The target is a BON domain-containing protein from a Gemmataceae bacterium, and the sequence used here may be a single domain of it.

Target sequence: MTLDTHECRIDPGCQEILDELEARVRNSLGGRLQDFRILRQDGCLILQGRATSYYVKQLAQHHVQACSELPVLANDIEVV

Its site consists mainly of an extended loop, together with a neighbouring helical surface and a short turn. The binder is a nanobody (VHH) of 122 residues.

Starting design: QVQLQESGGGLVQAGGSLRLSCAASGSVSGIAAMGWYRQAPGKEREFVATILSDGRTSYADSVKGRFTISRDNAKNTVYLQMNSLKPEDTAVYYCAVILPDPSDPFRYKNYWGQGTQVTVSS

This is the structural model for those sequences.
Amino acid sequence: MTLDTHECRIDPGCQEILDELEARVRNSLGGRLQDFRILRQDGCLILQGRATSYYVKQLAQHHVQACSELPVLANDIEVV
Amino acid sequence: QVQLQESGGGLVQAGGSLRLSCAASGSVSGIAAMGWYRQAPGKEREFVATILSDGRTSYADSVKGRFTISRDNAKNTVYLQMNSLKPEDTAVYYCAVILPDPSDPFRYKNYWGQGTQVTVSS
């Protein structure tokens, strides 16, 4: 199932919910996004992975921010 | 060119309340989030609460139900209402503001205030 607005509000501090968000973003972007991880650090999120384009890198961040009550501090996804 | 001015700290007895304020000024266009952190002597800084530009909030488990974060967008000011204070809430409280990094559209910078002391006596 695709994400909807009610299910996108992640309970901060729950790593299982971040793992679910990782999986949803990974599935949505497929092979265009590899090794995608969401790190929680000091009340913020850091994104890592490899993307085929800057557009995919941007999409990953938009998906995460739509579902999280924590801010994305850095998008460290590499464009390869 | 970002200035953060914190106020509202002090000494209070357990069970009491305090309200912290932090006004952000200077080059503050595009604030992504504002928040509060705290550091007790000899401990690492810990997250307390954050509020996103669209109003979504998040709290550390240790303060849920007792602390409320809010913001006044017109004034670029964030507040922390602290109720039912406990001695373990004693710390220096830091205001934090997350702003876009002008040199990298995929990164933000976290700006910190000078801190305000909160002391809760038993």

Every structure and every binding outcome described here is a computational prediction, not a measurement. Residues are numbered sequentially along each chain, without an antibody numbering scheme.

In the starting design, binder CDR3 residues F106, R107 and Y108 run alongside target L73 to D76. Binder CDR2 covers the earlier part of that loop, around target E69 and P71, and binder A33 and I98 also rest on P71. From the framework, binder Y37, R45 and F47 meet the turn at target D42 and G43. Each mutant carries substitutions in the binder, and is built on and compared with the best design so far.

Introduced into CDR2, T57->D and S58->R give a predicted affinity that is severely compromised. Binder T57 only grazes target E69, while S58 sits against target P12 and E69. The mutant cannot be placed on the target with confidence, so its contacts are unknown. Aspartate may be repelled by E69, or arginine may be too long for the space that serine fills.

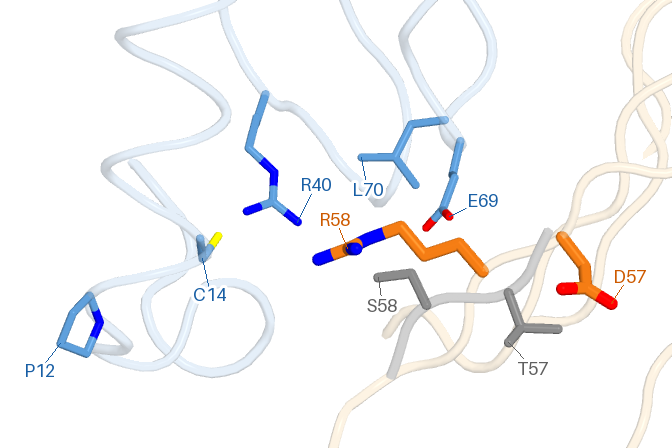
Binder T57->D and S58->R near target P12, E69 and L70, with old side chains in gray, new ones in orange and target residues in blue. The close-ups each come from a single predicted structure, whose polar contacts are dashed; the text follows the consensus of the predictions, so the two can differ.

L52->P with R107->S on the target: probable impairment, predicted to be large. Binder L52 in CDR2 lies against target E69 and P71, and R107 in CDR3 touches target A74 and forms a salt bridge with D76. No reliable complex emerges for the mutant. Serine cannot supply that charge pair, and proline may distort the CDR2 backbone, so either could be responsible.

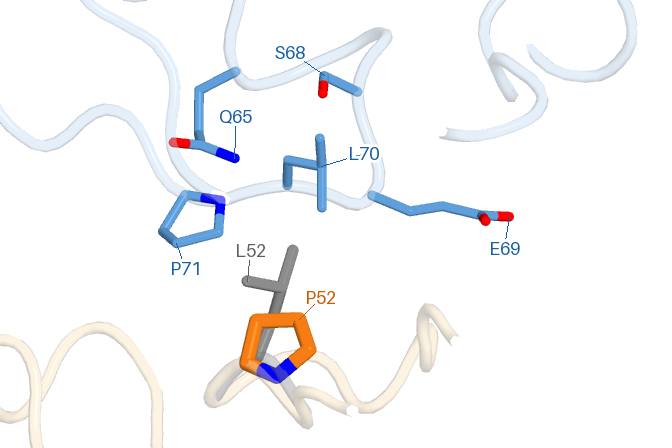
Binder L52->P, overlaid on the earlier pose, near target E69, L70 and P71.

F106->L with Y108->F is expected to weaken binding greatly. Binder F106 nestles among target Y54, K57, Q58 and N75, and Y108 lies on target L73. Their backbones also hydrogen-bond to those of N75 and L73, respectively. The mutant's placement is uncertain. Both substitutions look conservative, but one removes a flat aromatic face and the other a hydroxyl, and their costs cannot be separated.

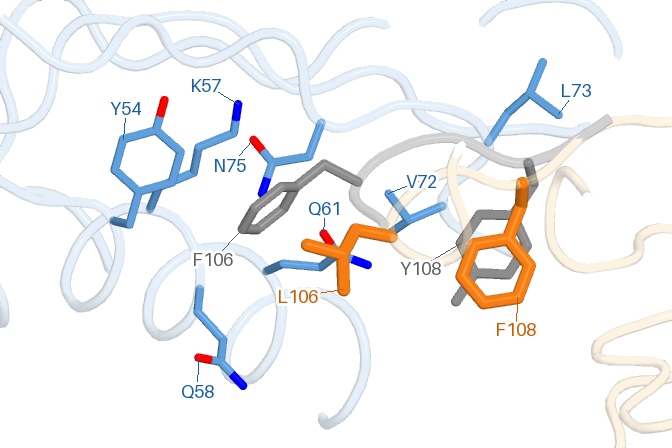
Binder F106->L and Y108->F, overlaid on the earlier pose, with target Y54, K57, Q58, L73 and N75.

Introduced into CDR3, F106->N and R107->K give a much lower computed affinity, with no dependable binding geometry. Asparagine offers a small polar group where the ring meets target Y54, K57 and Q58. Lysine keeps the positive charge facing target D76, although it lacks the forked head with which arginine can grip a carboxylate.

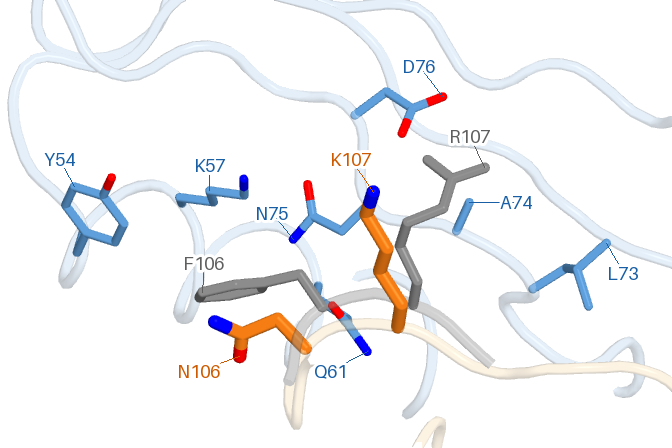
Binder F106->N and R107->K, overlaid on the earlier pose, with target Y54, K57, N75 and D76.

L52->F with S58->K on the target: probable impairment of the modelled binding. The original binder residues both touch target E69, with L52 also on P71 and S58 on P12, and the mutant's contacts are unresolved. Lysine might seem a natural partner for E69, but both substitutions add bulk where CDR2 already meets the target, so crowding is a plausible cause.

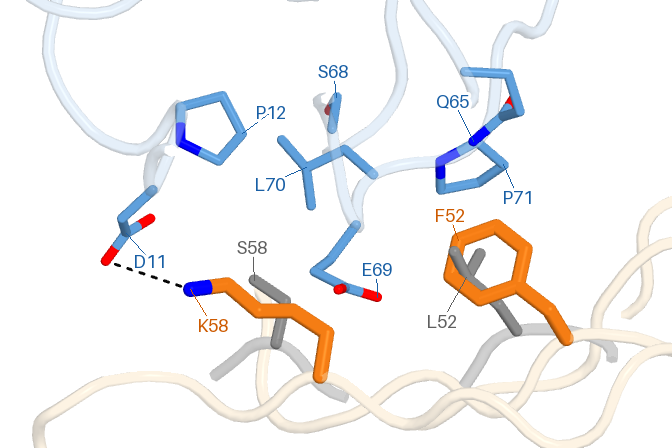
Binder L52->F and S58->K near target P12, E69, L70 and P71.

R56->W is expected to weaken binding sharply. Binder R56 in CDR2 lies against target R9 and E69 and hydrogen-bonds to the backbone of Q65, A66 and S68, where a helix ends. With tryptophan, the nanobody has no well-defined position. Exposed carbonyls at a helix end suit a flexible, positively charged hydrogen-bond donor, a role that a rigid indole probably cannot fill.

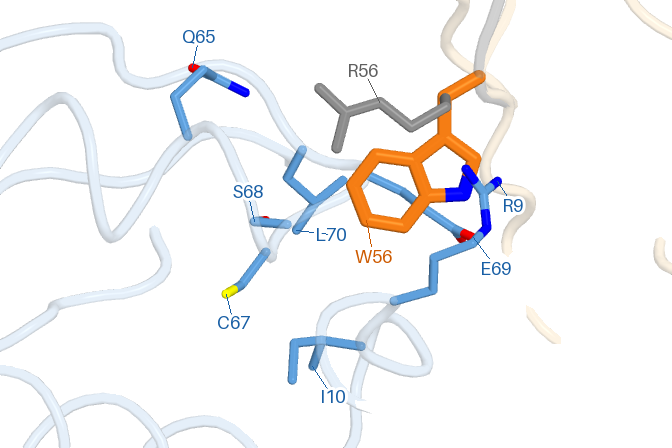
Binder R56->W, overlaid on the earlier pose, near target R9, Q65, S68 and E69.

Introduced together, R56->H and Y108->L leave the predicted affinity badly compromised and the arrangement of the complex in doubt. Histidine is shorter than arginine and mostly neutral, so it may miss the target backbone around Q65 to S68. Leucine also replaces the aromatic ring of the residue lying on target L73, which could add to the loss.

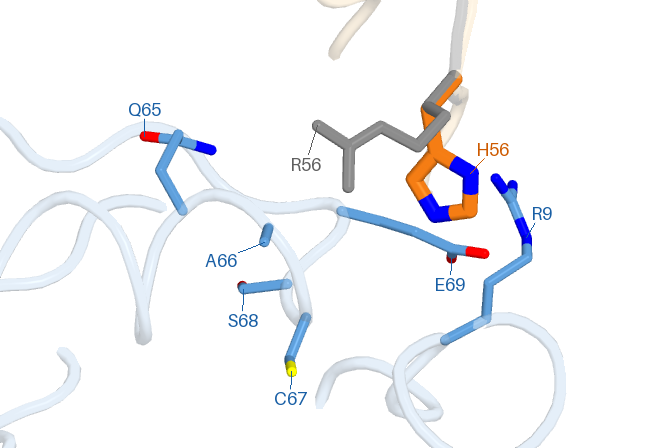
Binder R56->H, overlaid on the earlier pose, near target Q65, A66, S68 and E69.

S58->K with F106->I on the target: probable impairment, computed to be severe. No trustworthy contacts can be read for this mutant. Lysine again puts a long side chain where serine meets target P12 and E69. Isoleucine is hydrophobic, but its branched shape may fit poorly where phenylalanine lies against target Y54, K57 and Q58.

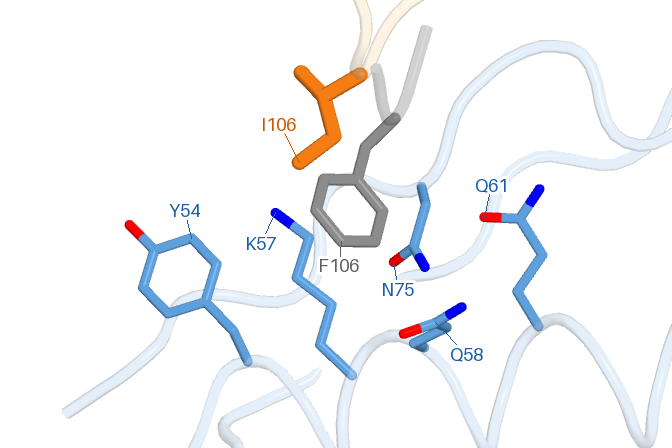
Binder F106->I, overlaid on the earlier pose, with target Y54, K57, Q58 and N75.

K109->E with N110->R is expected to improve binding. Beforehand, these CDR3 positions contribute little: K109 has no lasting contact, and N110 just brushes target L73. The new R110 reaches target D42, resting against it, forming a salt bridge and hydrogen-bonding to its backbone, while E109 only skims L73. The contacts point to arginine as the likelier contributor, though the pair does not isolate it. Both substitutions are carried forward.

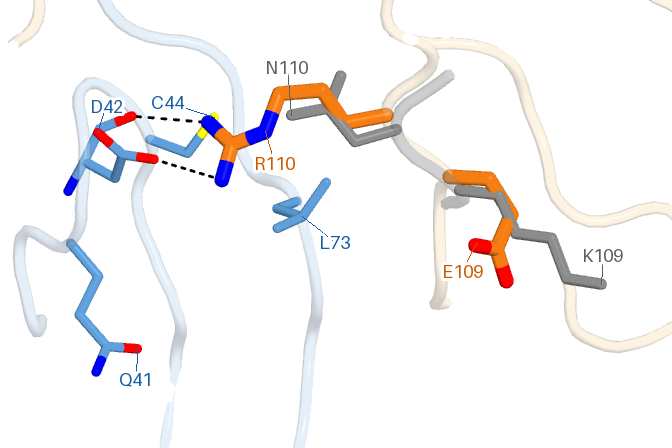
Binder K109->E and N110->R near target Q41, D42, C44 and L73.

Introduced into this new background, L52->V gives a predicted affinity that is improved. Leucine contacts target E69 and P71, whereas the shorter valine settles on the nonpolar pair L70 and P71. Elsewhere, binder Y108 gains a hydrogen bond to target Q65, binder K64 loses its salt bridge with target D11, and binder I98 eases off target L73. A compact hydrophobic side chain may let the whole nanobody seat a little differently. V52 becomes part of the best design so far.

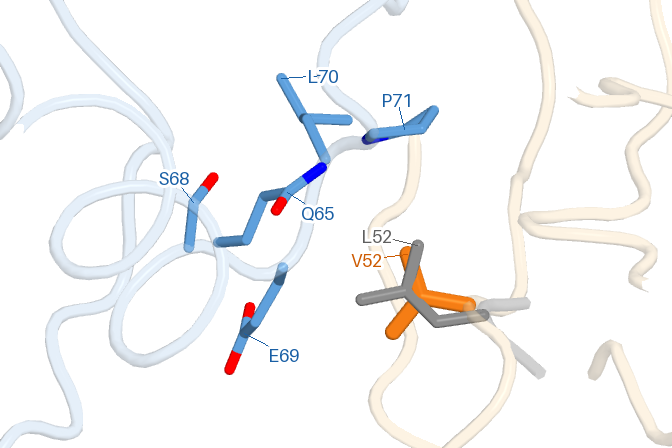
Binder L52->V near target E69, L70 and P71.

T57->E with S58->V on the target: probable impairment, and a large one in the prediction. Binder S58 now rests on target E69 and L70, while T57 remains at the fringe of E69. The mutant finds no convincing fit. As with the earlier aspartate, an acid at position 57 may repel E69, but position 58 also grows in both mutants, so charge and size remain confounded.

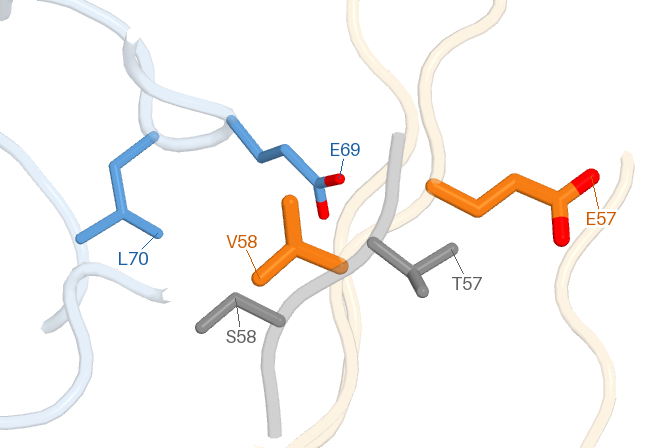
Binder T57->E and S58->V beside target E69 and L70.

G30->S with E109->K is expected to weaken binding. Neither binder position, in CDR1 and CDR3 respectively, holds a persistent target contact before or after, so the contacts do not explain the result. Restoring K109 hints that the glutamate has some value, but losing glycine's flexibility at position 30 could equally be the cause.

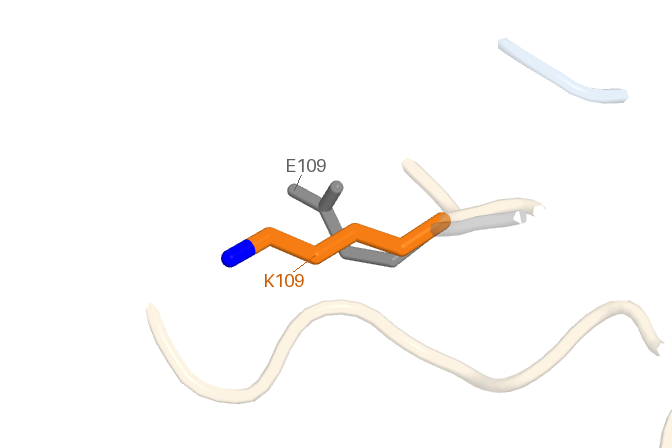
Binder E109->K, with no target residue close enough to be drawn.

Introduced alone, F106->H gives a modelled affinity that is heavily compromised, and the nanobody is no longer reliably positioned. Histidine keeps a flat ring, but a smaller and more polar one. This suggests that the patch formed by target Y54, K57, Q58 and N75 prefers a nonpolar face. Despite their polar tips, such residues offer carbon surfaces for a phenyl ring to lie on.

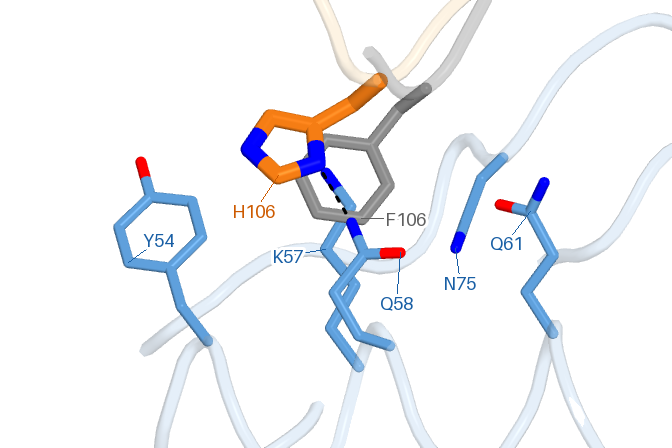
Binder F106->H among target Y54, K57, Q58, Q61 and N75.

R110->L on the target: probable impairment, with a steep predicted loss. Binder R110 engages both the carboxylate and the backbone of target D42, and a leucine side chain can bond with neither. Although the mutant's own contacts are undetermined, this single substitution supports the view that arginine's polar interactions with D42 matter.

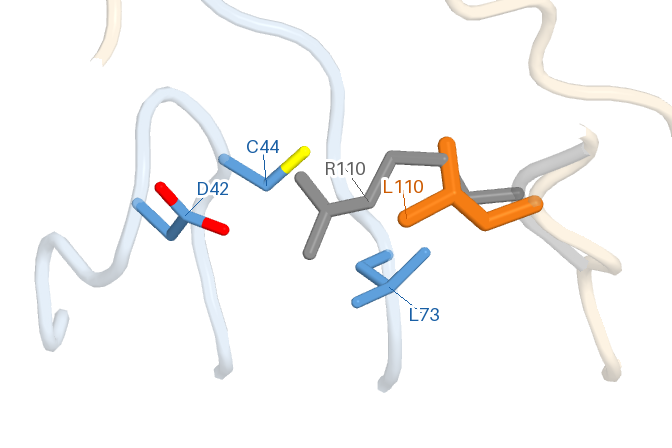
Binder R110->L, overlaid on the earlier pose, near target D42, C44 and L73.

R56->N with R110->W is expected to weaken binding greatly, and yields no credible complex. In the best design so far, binder R56 sits near the like charge of target R9 while still bonding to the backbone of Q65, A66 and S68. Asparagine would relieve that repulsion but may fall short of the backbone, and tryptophan gives up the salt bridge to target D42.

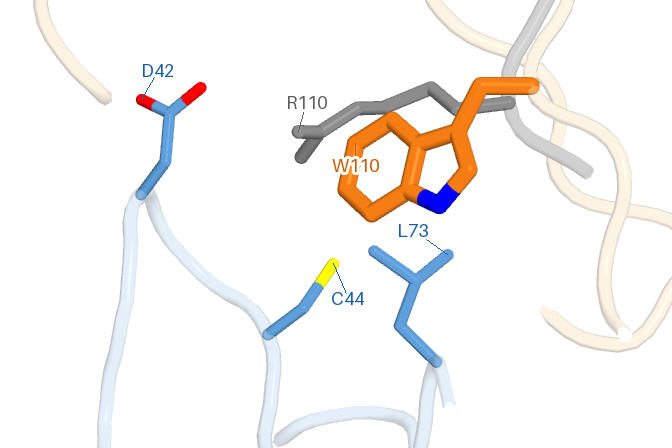
Binder R110->W, overlaid on the earlier pose, near target D42, C44 and L73.

Introduced into the binder, R56->K and F106->Y give a far poorer predicted affinity, with no settled placement. Lysine retains the charge but cannot spread hydrogen bonds across the target's helix end as arginine can. Tyrosine retains the ring but adds a hydroxyl that may be hard to accommodate near target Y54, K57 and Q58. Even these close analogues are not tolerated as a pair.

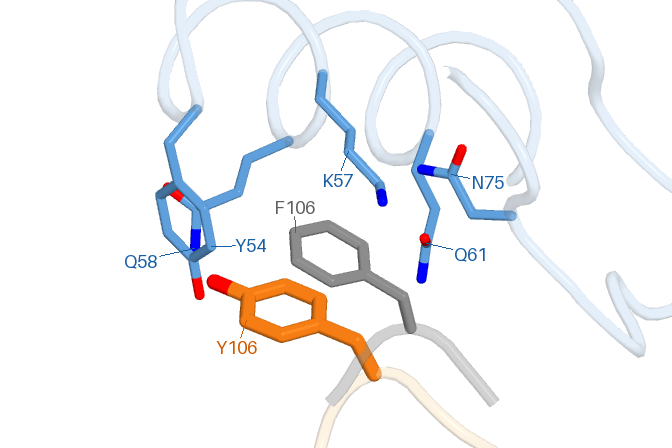
Binder F106->Y, overlaid on the earlier pose, with target Y54, K57, Q58 and N75.

R56->Y with I98->L on the target: probable impairment, modelled as severe. Binder I98 in CDR3 makes only glancing contact with target C44, P71 and L73, and the mutant is too uncertain to show what leucine does. Loss of the arginine's bonds to the target backbone would agree with the tryptophan result at position 56, but a cost from L98 cannot be excluded.

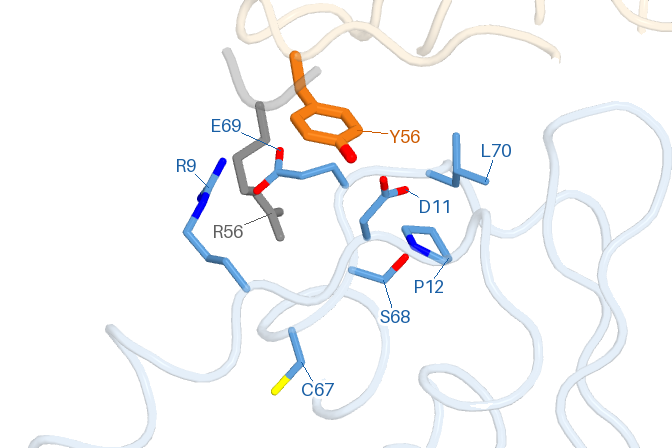
Binder R56->Y near target R9, C67, S68 and E69.

A32->N with D54->N is expected to improve binding. Neither original residue has a stable contact. In the mutant, N32 in CDR1 lightly touches target Q65, P71 and V72, and N54 in CDR2 hydrogen-bonds to the backbone of target Q65 and S68. Binder R56 gives up its bonds to those residues and moves against target C67, while binder I98 closes onto target P71.

Unlike aspartate, the asparagine side chain can donate hydrogen bonds to carbonyls, and it brings no negative charge to the helix end. That plausibly explains the gain, though N32 may share in it. Both substitutions are kept.

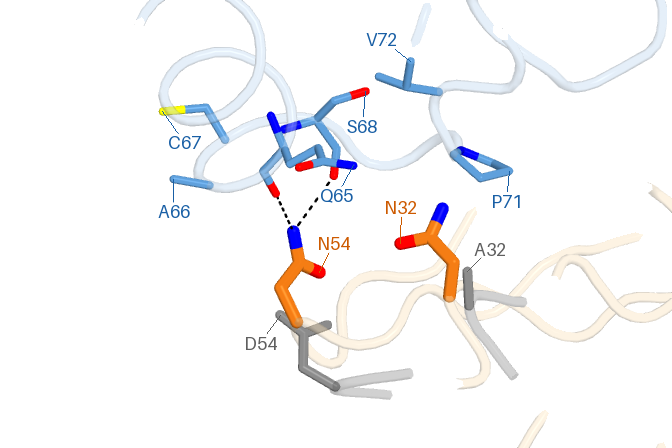
Binder A32->N and D54->N near target Q65, C67, S68, P71 and V72.

Introduced into that design, Y59->W and F106->S give a predicted affinity that is compromised. Binder Y59 in CDR2 has no regular contact, whereas W59 reaches target P12, as does the neighbouring S58. Binder S106 keeps the backbone pairing with target N75 and adds a hydrogen bond to K57, but the ring's packing against Y54, K57, Q58 and N75 is gone. The new contacts apparently do not make up for that lost surface, and neither substitution is kept.

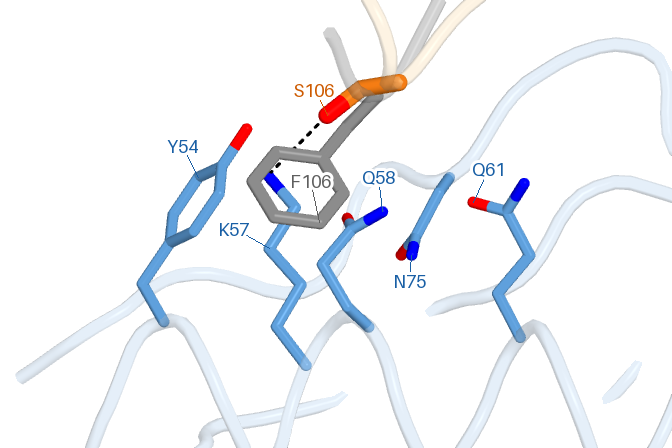
Binder F106->S among target Y54, K57, Q58, Q61 and N75.

The best design overall carries A32->N, L52->V, D54->N, K109->E and N110->R. It is predicted to bind far better than the starting design, and its interface is modelled with confidence.

Final design: QVQLQESGGGLVQAGGSLRLSCAASGSVSGINAMGWYRQAPGKEREFVATIVSNGRTSYADSVKGRFTISRDNAKNTVYLQMNSLKPEDTAVYYCAVILPDPSDPFRYERYWGQGTQVTVSS

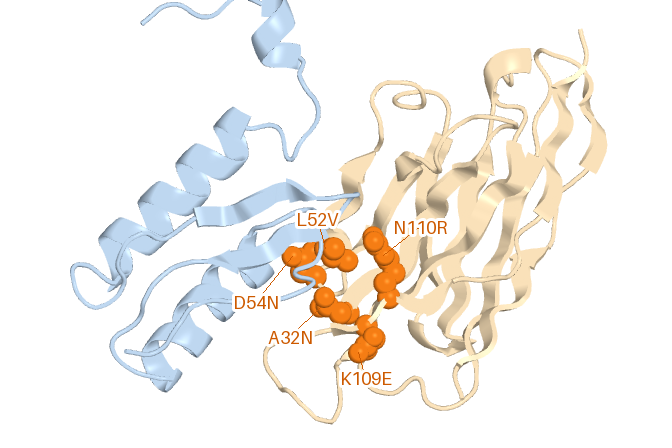
The whole final complex, with the target in pale blue, the binder in pale orange and side chains that differ from the start as orange spheres.

Against this target, the predictions favor a CDR3 that pairs its backbone with target L73 and N75 and presents phenylalanine at binder position 106 to target Y54, K57 and Q58. Beside it, binder Y108 covers target L73 and hydrogen-bonds to Q61 and Q65. Arginines answer the acids on either side, binder R107 at target D76 and binder R110 at target D42. The evidence is most direct for F106 and R110, since positions 107 and 108 change only in pairs. Binder A33 on target P71, and Y37 and F47 on the turn at target D42 and G43, support the interface but are untested.

In CDR2, the predictions favor compact, hydrophobic valine at position 52 against target L70 and P71, and hydrogen-bond donors, N54 and R56, for the target backbone from Q65 to S68. They argue against replacing binder R56, F106 or R110, as every mutant that does so fares worse. On the weaker evidence of paired substitutions, they also favor keeping the small serine at binder position 58, and avoiding an acid at 57 and proline or phenylalanine at 52.